Mutational analysis of a minibinder against pyridoxamine 5'-phosphate oxidase

The starting design is a 65-residue minibinder whose two helices lie against pyridoxamine 5'-phosphate oxidase from Opitutaceae. All structures and binding changes described here are model predictions rather than experimental observations.

Target sequence: MSIEQKQNVHDYIALTRWAFLAIVREDNAPTIRPIGSFAPVAPGQVDVYFSTPRDSAKVRSIRKNARVNFYFQHEELDIASYKGVSLIGDAVEVVPQSPEYPQAVTVLSARSPHFKARADKGELDGTALFRVQAAEVRFSDYSRGRGPAALQEIAL

Starting design: GELTLEEVAEYIYLTVEAEKEVNKAIKKSGGEDKEALEKIKKEIREISFSLMDIYQMIYDKLEDQ

Computed backbone of the complex, before any changes:
Amino acid sequence: MSIEQKQNVHDYIALTRWAFLAIVREDNAPTIRPIGSFAPVAPGQVDVYFSTPRDSAKVRSIRKNARVNFYFQHEELDIASYKGVSLIGDAVEVVPQSPEYPQAVTVLSARSPHFKARADKGELDGTALFRVQAAEVRFSDYSRGRGPAALQEIAL
Amino acid sequence: GELTLEEVAEYIYLTVEAEKEVNKAIKKSGGEDKEALEKIKKEIREISFSLMDIYQMIYDKLEDQ
């Protein structure tokens, strides 16, 4: 994956409001959950941080099976402008003791005023932070055409 | 009052529409006007991100019960 391709994926994810996390439940059924608190890790990277309540069913599912598909889409009704990014990889918890934890808090706070307010008050005990370590990226861009022409699959 | 998932989704929709109108104004602007409109766009987007956090919170309550 080129530096430009990673930057394009990063920029698209940063643009989006709607993000959906596909996970495997404890009973092996797939489920899709909205994620409101997420941000790309850094410019030129495809990995994404997200936060979610620690006691949620999704966190229990991820702890049993970390393989996820994190899907991002902007609000577009014109099919010729339609885009979407799918990140397939593992959701790895960023625990408070990790050297990475302050960076994850900083990155999520820069995007979300709601998360920032909770972080500033020291109210993150009930919040789990994750890094999605991407193994594969699928970028659909209908401005390039429809069908196979719209799809860019990028193995990592 | 108690917010519903539908109400939060409606508020998010309104921020999307507001951003679209600001984008149209930015395309027709320059100089200080463009800079001011870009700041307004950033603020609208930040409201959207806060609403998405609230949306997730309500969704999780309903699904995890």

The binder's first helix meets the target's Arg17, Trp18 and Glu75. Its second helix supplies most of the interface, running from the target's Leu15 and Pro113, across the strand and loop spanning Arg33 to Ser37, to Lys58. Each candidate is made from, and compared with, the best design so far, called the working design.

1. The first candidate combines p.Met52Tyr, p.Asp53Glu and p.Gln56His in the second helix, and predicted affinity decreases. In the working design, Met52 rests on the target's Arg17, Trp18 and Gly36, while binder Asp53 and Gln56 hydrogen-bond to the target backbone at Gly36, Ser37 and Ser51. Such bonds depend on exact reach, which a longer acid or a rigid ring may upset, but the candidate has no reliable pose in which to check this.

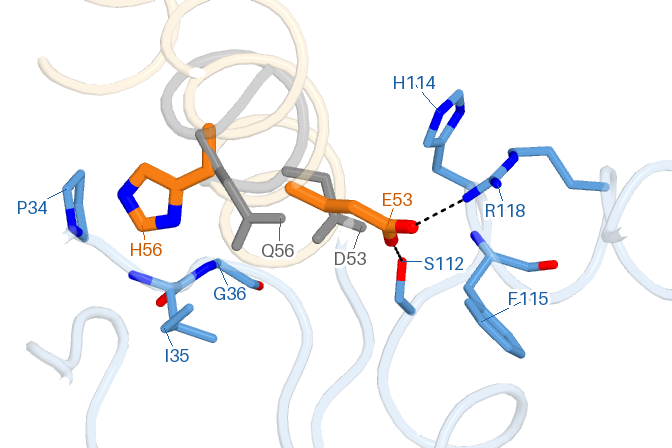
Mutations p.Gln56His and p.Asp53Glu near target Ile35, Gly36 and Ser112, with old side chains gray, new ones orange and target residues blue. Throughout, dashed lines are the polar contacts of just the one model drawn; the text follows the consensus of the predictions, so the two can differ.

2. With p.Met52Ala alone, computed binding is essentially unchanged, and the mutation is not kept. Alanine retains the contact with target Gly36 but loses Arg17 and Trp18. Meanwhile, binder Ile54 reaches target His114, and binder Gln56 gains a hydrogen bond to the backbone of target Ser37. These gains may offset the lost packing, so methionine appears dispensable.

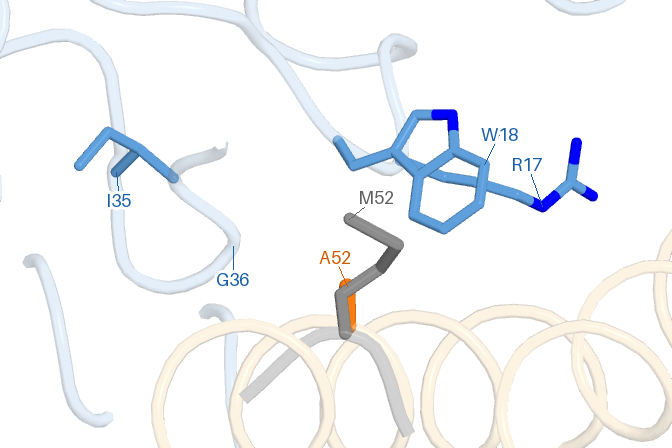
Mutation p.Met52Ala beside target Arg17, Trp18 and Gly36.

3. Together, p.Phe49Trp, p.Met52Arg and p.Tyr59Val are predicted to impair binding severely. The binder's Phe49 normally lies against target Arg17 and Arg111, and its Tyr59 against target Pro34. No dependable complex emerges. A larger ring could crowd the arginines, a positive charge at 52 could repel target Arg17, and valine could fall short of the proline; these effects cannot be separated.

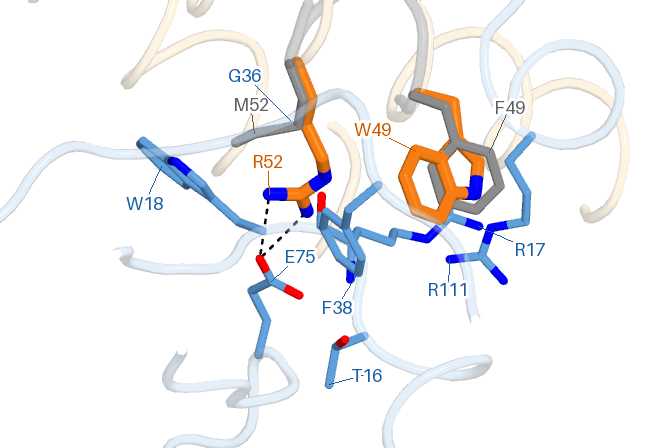
Mutations p.Phe49Trp and p.Met52Arg among target Arg17, Trp18 and Arg111.

4. The mutation p.Glu46Asp leaves predicted affinity about level and is not adopted. Glutamate packs against target Pro113, whereas aspartate, one methylene shorter, only grazes Pro113 and Arg111. Small contact gains and losses occur elsewhere, and the length of this acid seems to matter little.

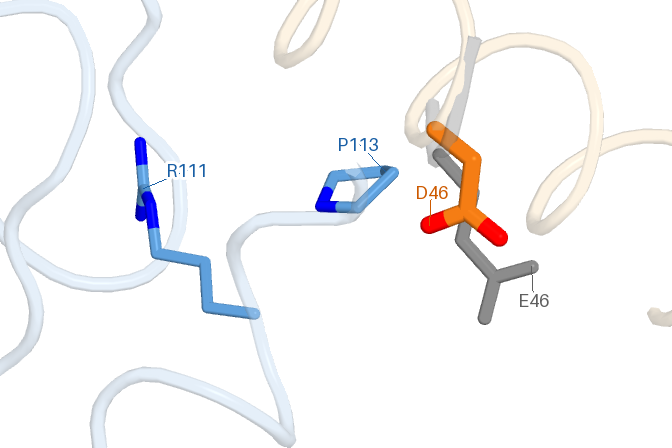
Mutation p.Glu46Asp next to target Arg111 and Pro113.

5. A candidate carrying p.Asp53Pro, p.Asp60Gln and p.Asp64Asn greatly underperforms in silico. It removes three binder carboxylates: Asp53 bonds to target Ser37 and Ser112, Asp60 forms salt bridges with target Arg33 and Lys58, and Asp64 pairs with Arg33. The model cannot place the candidate with confidence. Lost charge pairing is a plausible cause, as is proline, which lacks the amide hydrogen needed within a helix.

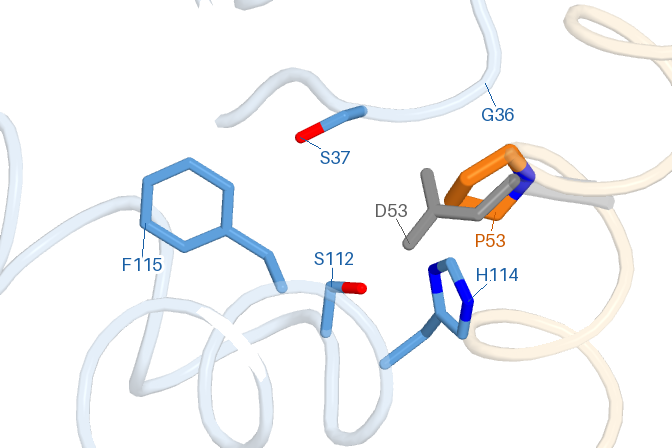
Mutation p.Asp53Pro, overlaid on the earlier pose, near target Ser37, Ser112 and His114.

6. Computed binding goes down sharply with p.Ser48Asp, p.Phe49Tyr and p.Ser50Glu. In the working design, Ser48 hydrogen-bonds to target Arg17, Phe49 packs beside it, and Ser50 just brushes target Pro113 and His114. Although acids might seem suited to an arginine-rich surface, no credible pose results. Charged groups may be hard to accommodate this close to the target, though the added tyrosine hydroxyl could also contribute.

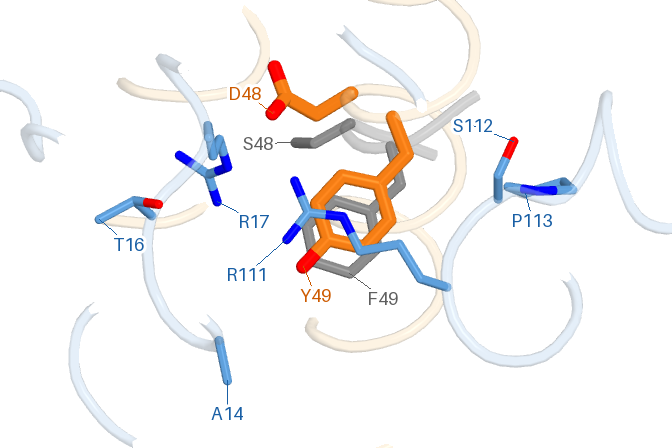
Mutations p.Phe49Tyr and p.Ser48Asp near target Arg17 and Arg111.

7. The combination of p.Glu32Ala, p.Met52Ala and p.Met57Glu outperforms the working design in silico and replaces it. Binder position 32 has no lasting target contact in either form, and Ala52 only skims target Arg17 and Gly36. Where Met57 made no stable contact, Glu57 hydrogen-bonds to target His114 and forms a salt bridge with Arg118. The binder's Ile54 and Gln56 repeat their gains from candidate 2, while its Asp60 gains target Pro53 and loses Arg33. Since Ala52 alone was neutral, Glu57 is the likeliest contributor, although it is not tested separately.

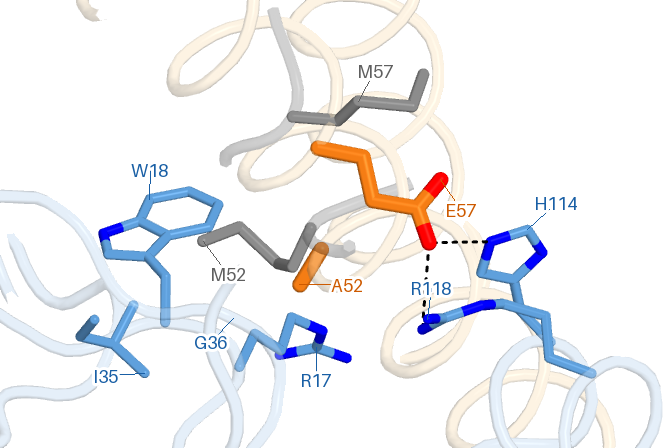
Mutations p.Met52Ala and p.Met57Glu with target Arg17, Gly36, His114 and Arg118.

8. Reversing a charge with p.Arg45Asp makes no appreciable difference to predicted affinity, so arginine stays. The binder's Arg45 sits near the like-charged target Arg17, and aspartate turns that encounter into a salt bridge. The contacts do not explain why this brings no benefit; perhaps water screens both interactions.

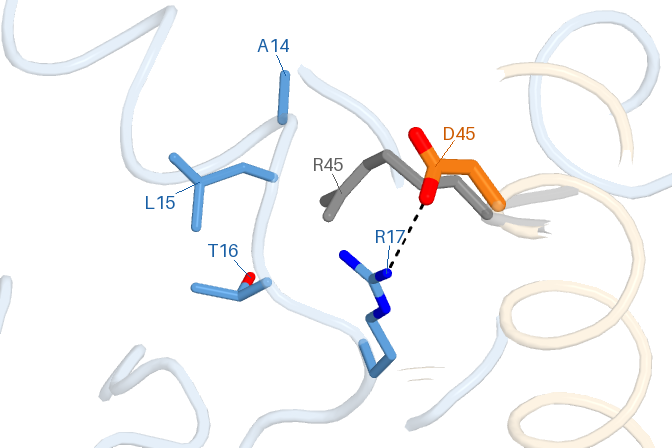
Mutation p.Arg45Asp near target Leu15 and Arg17.

9. Predicted affinity decreases when p.Glu19Tyr, p.Ile54Val and p.Asp60Tyr are introduced together. Binder Tyr19 gives up the salt bridge to target Arg17, while Val54 still touches target His114. Binder Tyr60 spreads over target Arg33, Pro34, Pro53 and Lys58 and bonds to the Pro34 backbone, but cannot pair with the charge of Lys58. The broader packing apparently fails to repay two lost salt bridges, though contacts also shift elsewhere.

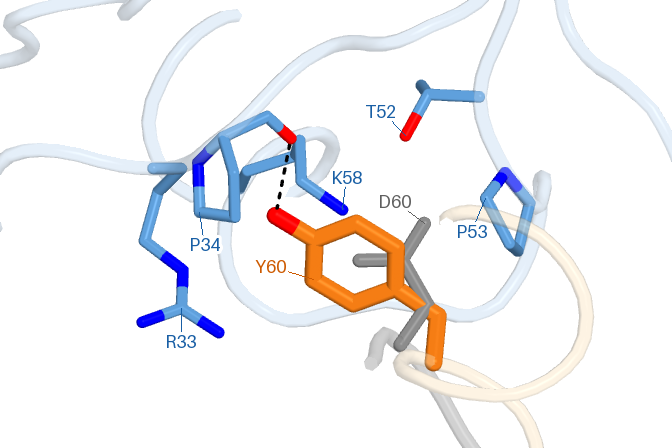
Mutation p.Asp60Tyr among target Arg33, Pro34, Pro53 and Lys58.

10. The set p.Ser50Asp, p.Ala52Lys and p.Asp53Phe causes a large fall in computed binding. Binder Ser50 now hydrogen-bonds to the backbone of target His114, and binder Asp53 to target Ser112. The candidate's placement is uncertain, but phenylalanine cannot reproduce the aspartate's bond, an acid may fit poorly at 50, and lysine would bring positive charge toward target Arg17.

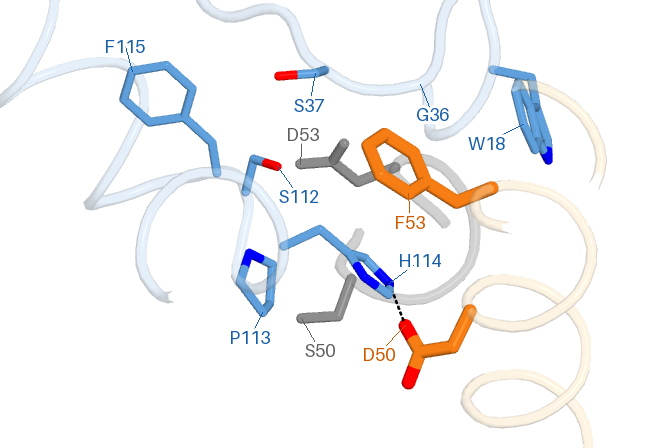
Mutations p.Asp53Phe and p.Ser50Asp near target Ser37, Ser112 and His114.

11. On its own, p.Ser48Val is predicted to improve binding, and it enters the working design. Valine gives up serine's hydrogen bond to target Arg17 but still packs against it, presumably suiting the hydrocarbon part of that side chain. Binder Val16 gains target Trp18, and salt bridges form from binder Lys20 to target Glu75 and from binder Asp60 to target Arg33, while binder Tyr55 leaves target Pro34. Part of the benefit may therefore come from a small resettling of both helices.

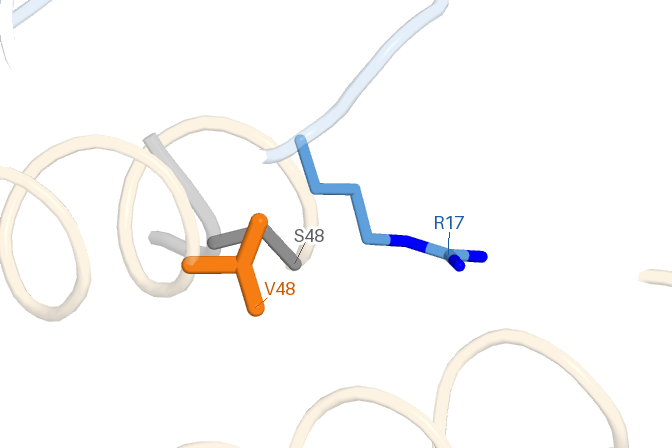
Mutation p.Ser48Val against target Arg17.

12. With p.Val8Ala, p.Glu46Asp and p.Glu63Lys, computed binding goes up, and all three are carried forward. Binder position 8 stays clear of the target, Asp46 keeps the contact with target Pro113, and Lys63 largely withdraws from target Arg33, against which glutamate packed. Nearby, binder Asp64 gains packing on Arg33 and backbone hydrogen bonding at target Ala57 and Lys58, although binder Asp60 loses its bridge to Arg33. This rearrangement may explain the gain, but no single mutation can be credited, and Asp46 alone was neutral earlier.

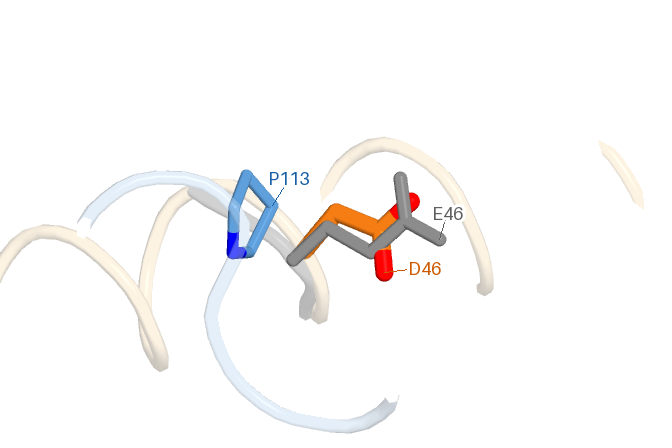
Mutation p.Glu46Asp beside target Pro113.

13. The single mutation p.Asp60Asn decreases predicted affinity drastically. The binder's Asp60 hydrogen-bonds to target Thr52, packs against Pro53 and forms a salt bridge with Lys58. Asparagine is almost the same size but neutral, and with it the model finds no trustworthy binding mode. The negative charge thus appears important, consistent with the poorer predictions for the candidates containing Gln60 or Tyr60.

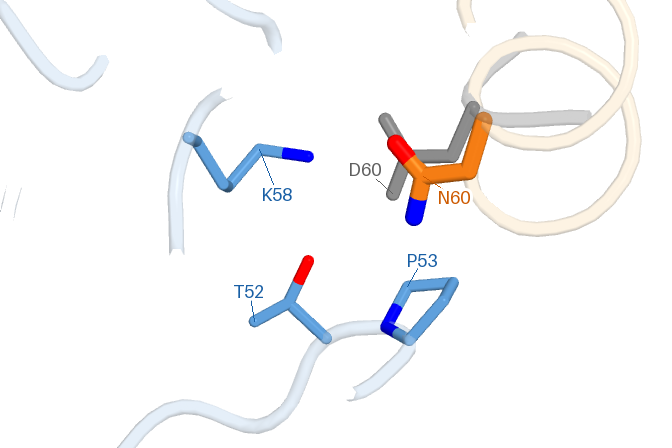
Mutation p.Asp60Asn, overlaid on the earlier pose, with target Thr52, Pro53 and Lys58.

14. The candidate with p.Glu19Asp, p.Asp53Tyr and p.Lys63Trp underperforms in silico by a wide margin. Binder Asp53 nestles among target Ser37, Ser112 and His114, bonding to Ser112 and the Phe115 backbone, and tyrosine is probably too bulky for that niche. Shortening binder Glu19 may also strain its bridge to target Arg17, whereas Lys63 has little contact to lose. Without a reliable pose, the cause remains open.

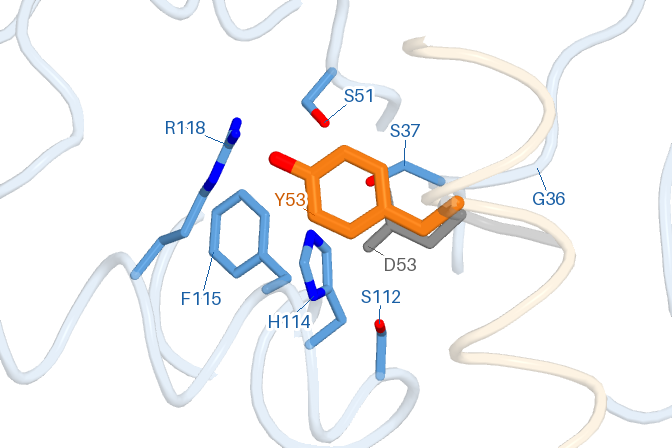
Mutation p.Asp53Tyr near target Ser37, Ser112, His114 and Phe115.

15. Combining p.Thr4Asn, p.Glu35Lys and p.Ser50Thr is predicted to impair binding markedly, and no convincing complex forms. Of the three original residues, only Ser50 engages the target, through the His114 backbone. Threonine keeps the hydroxyl but adds a methyl group that may not fit. The other two mutations could nevertheless act through the binder's fold or overall charge.

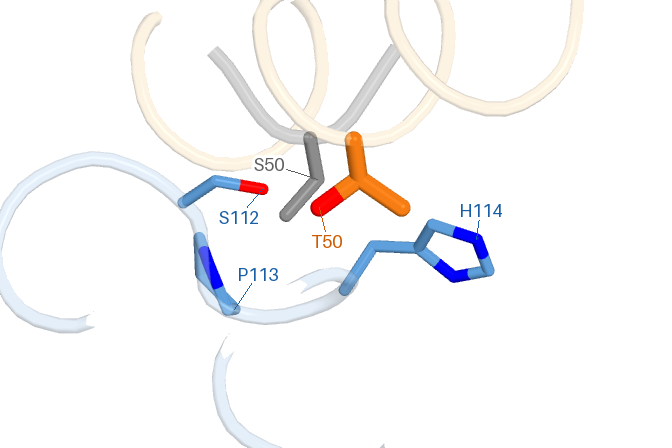
Mutation p.Ser50Thr beside target Ser112, Pro113 and His114.

16. Computed binding goes down steeply with p.Lys20Arg, p.Ser50Asn and p.Ile54Leu, despite their conservative chemistry. Binder Lys20 pairs with target Glu75, while binder Ser50 and Ile54 both meet target His114. The new pose is unresolved, but every candidate that enlarges Ser50 fares much worse in the model. This suggests tight space there, although each also carries other mutations.

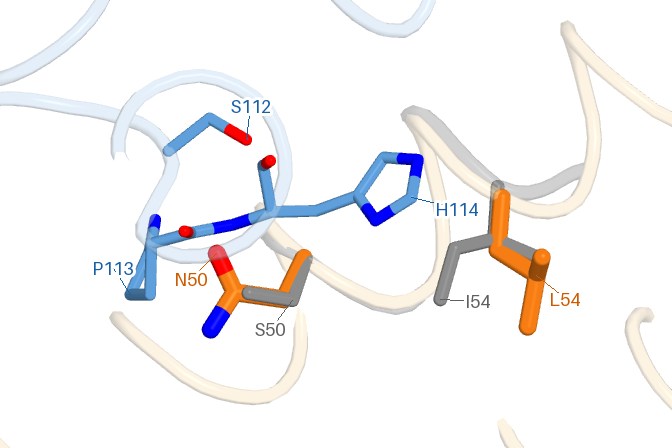
Mutations p.Ser50Asn and p.Ile54Leu, overlaid on the earlier pose, near target Pro113 and His114.

17. For p.Ala52His, p.Asp53Ser and p.Gln56Arg, predicted affinity decreases greatly. The binder's Gln56 packs on target Ile35 and bonds to the backbone of Gly36, Ser37 and Ser51, a network that arginine is unlikely to reproduce. Serine at 53 lacks the reach and charge of aspartate, and histidine adds a ring where alanine sufficed. No well-defined pose is available to distinguish these explanations.

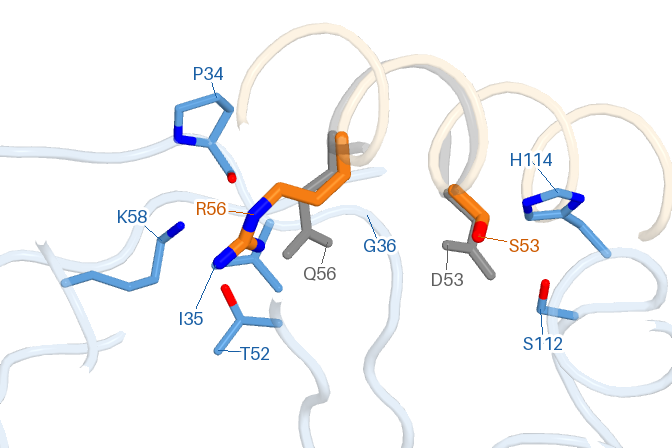
Mutations p.Gln56Arg and p.Asp53Ser, overlaid on the earlier pose, near target Ile35, Gly36 and Ser112.

The best design overall is candidate 12, which carries p.Val8Ala, p.Glu32Ala, p.Glu46Asp, p.Ser48Val, p.Met52Ala, p.Met57Glu and p.Glu63Lys. Its interface is modelled with confidence, and its predicted binding is far better than that of the starting design.

Final design: GELTLEEAAEYIYLTVEAEKEVNKAIKKSGGADKEALEKIKKEIRDIVFSLADIYQEIYDKLKDQ

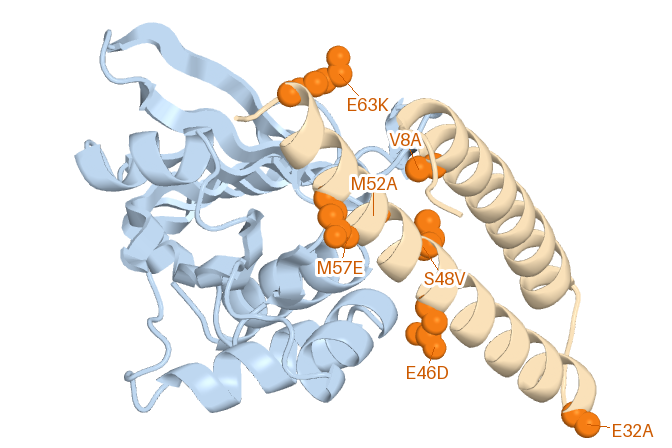
The final complex, with the target pale blue, the binder pale orange and side chains that differ from the start shown as orange spheres.

The predictions favor a binder whose second helix presents precisely sized polar groups. The clearest requirement is an acid at 60, facing target Lys58, supported by binder Asp64 at target Arg33 and Lys58. They also favor Asp53 beside target Ser112, Gln56 along the target backbone at Gly36 and Ser37, and Ser50 and Glu57 at target His114, though this evidence comes from combined mutations. Around target Arg17, the preferred arrangement is nonpolar packing from binder Val48 and Phe49, with Glu19 supplying a salt bridge. Alanine suffices at binder position 52, either acid serves at 46, and either charge is tolerated at 45. The model argues against neutralizing Asp60 and, less directly, against enlarging Ser50, replacing Asp53 or Gln56, or placing aromatic or basic side chains at 52.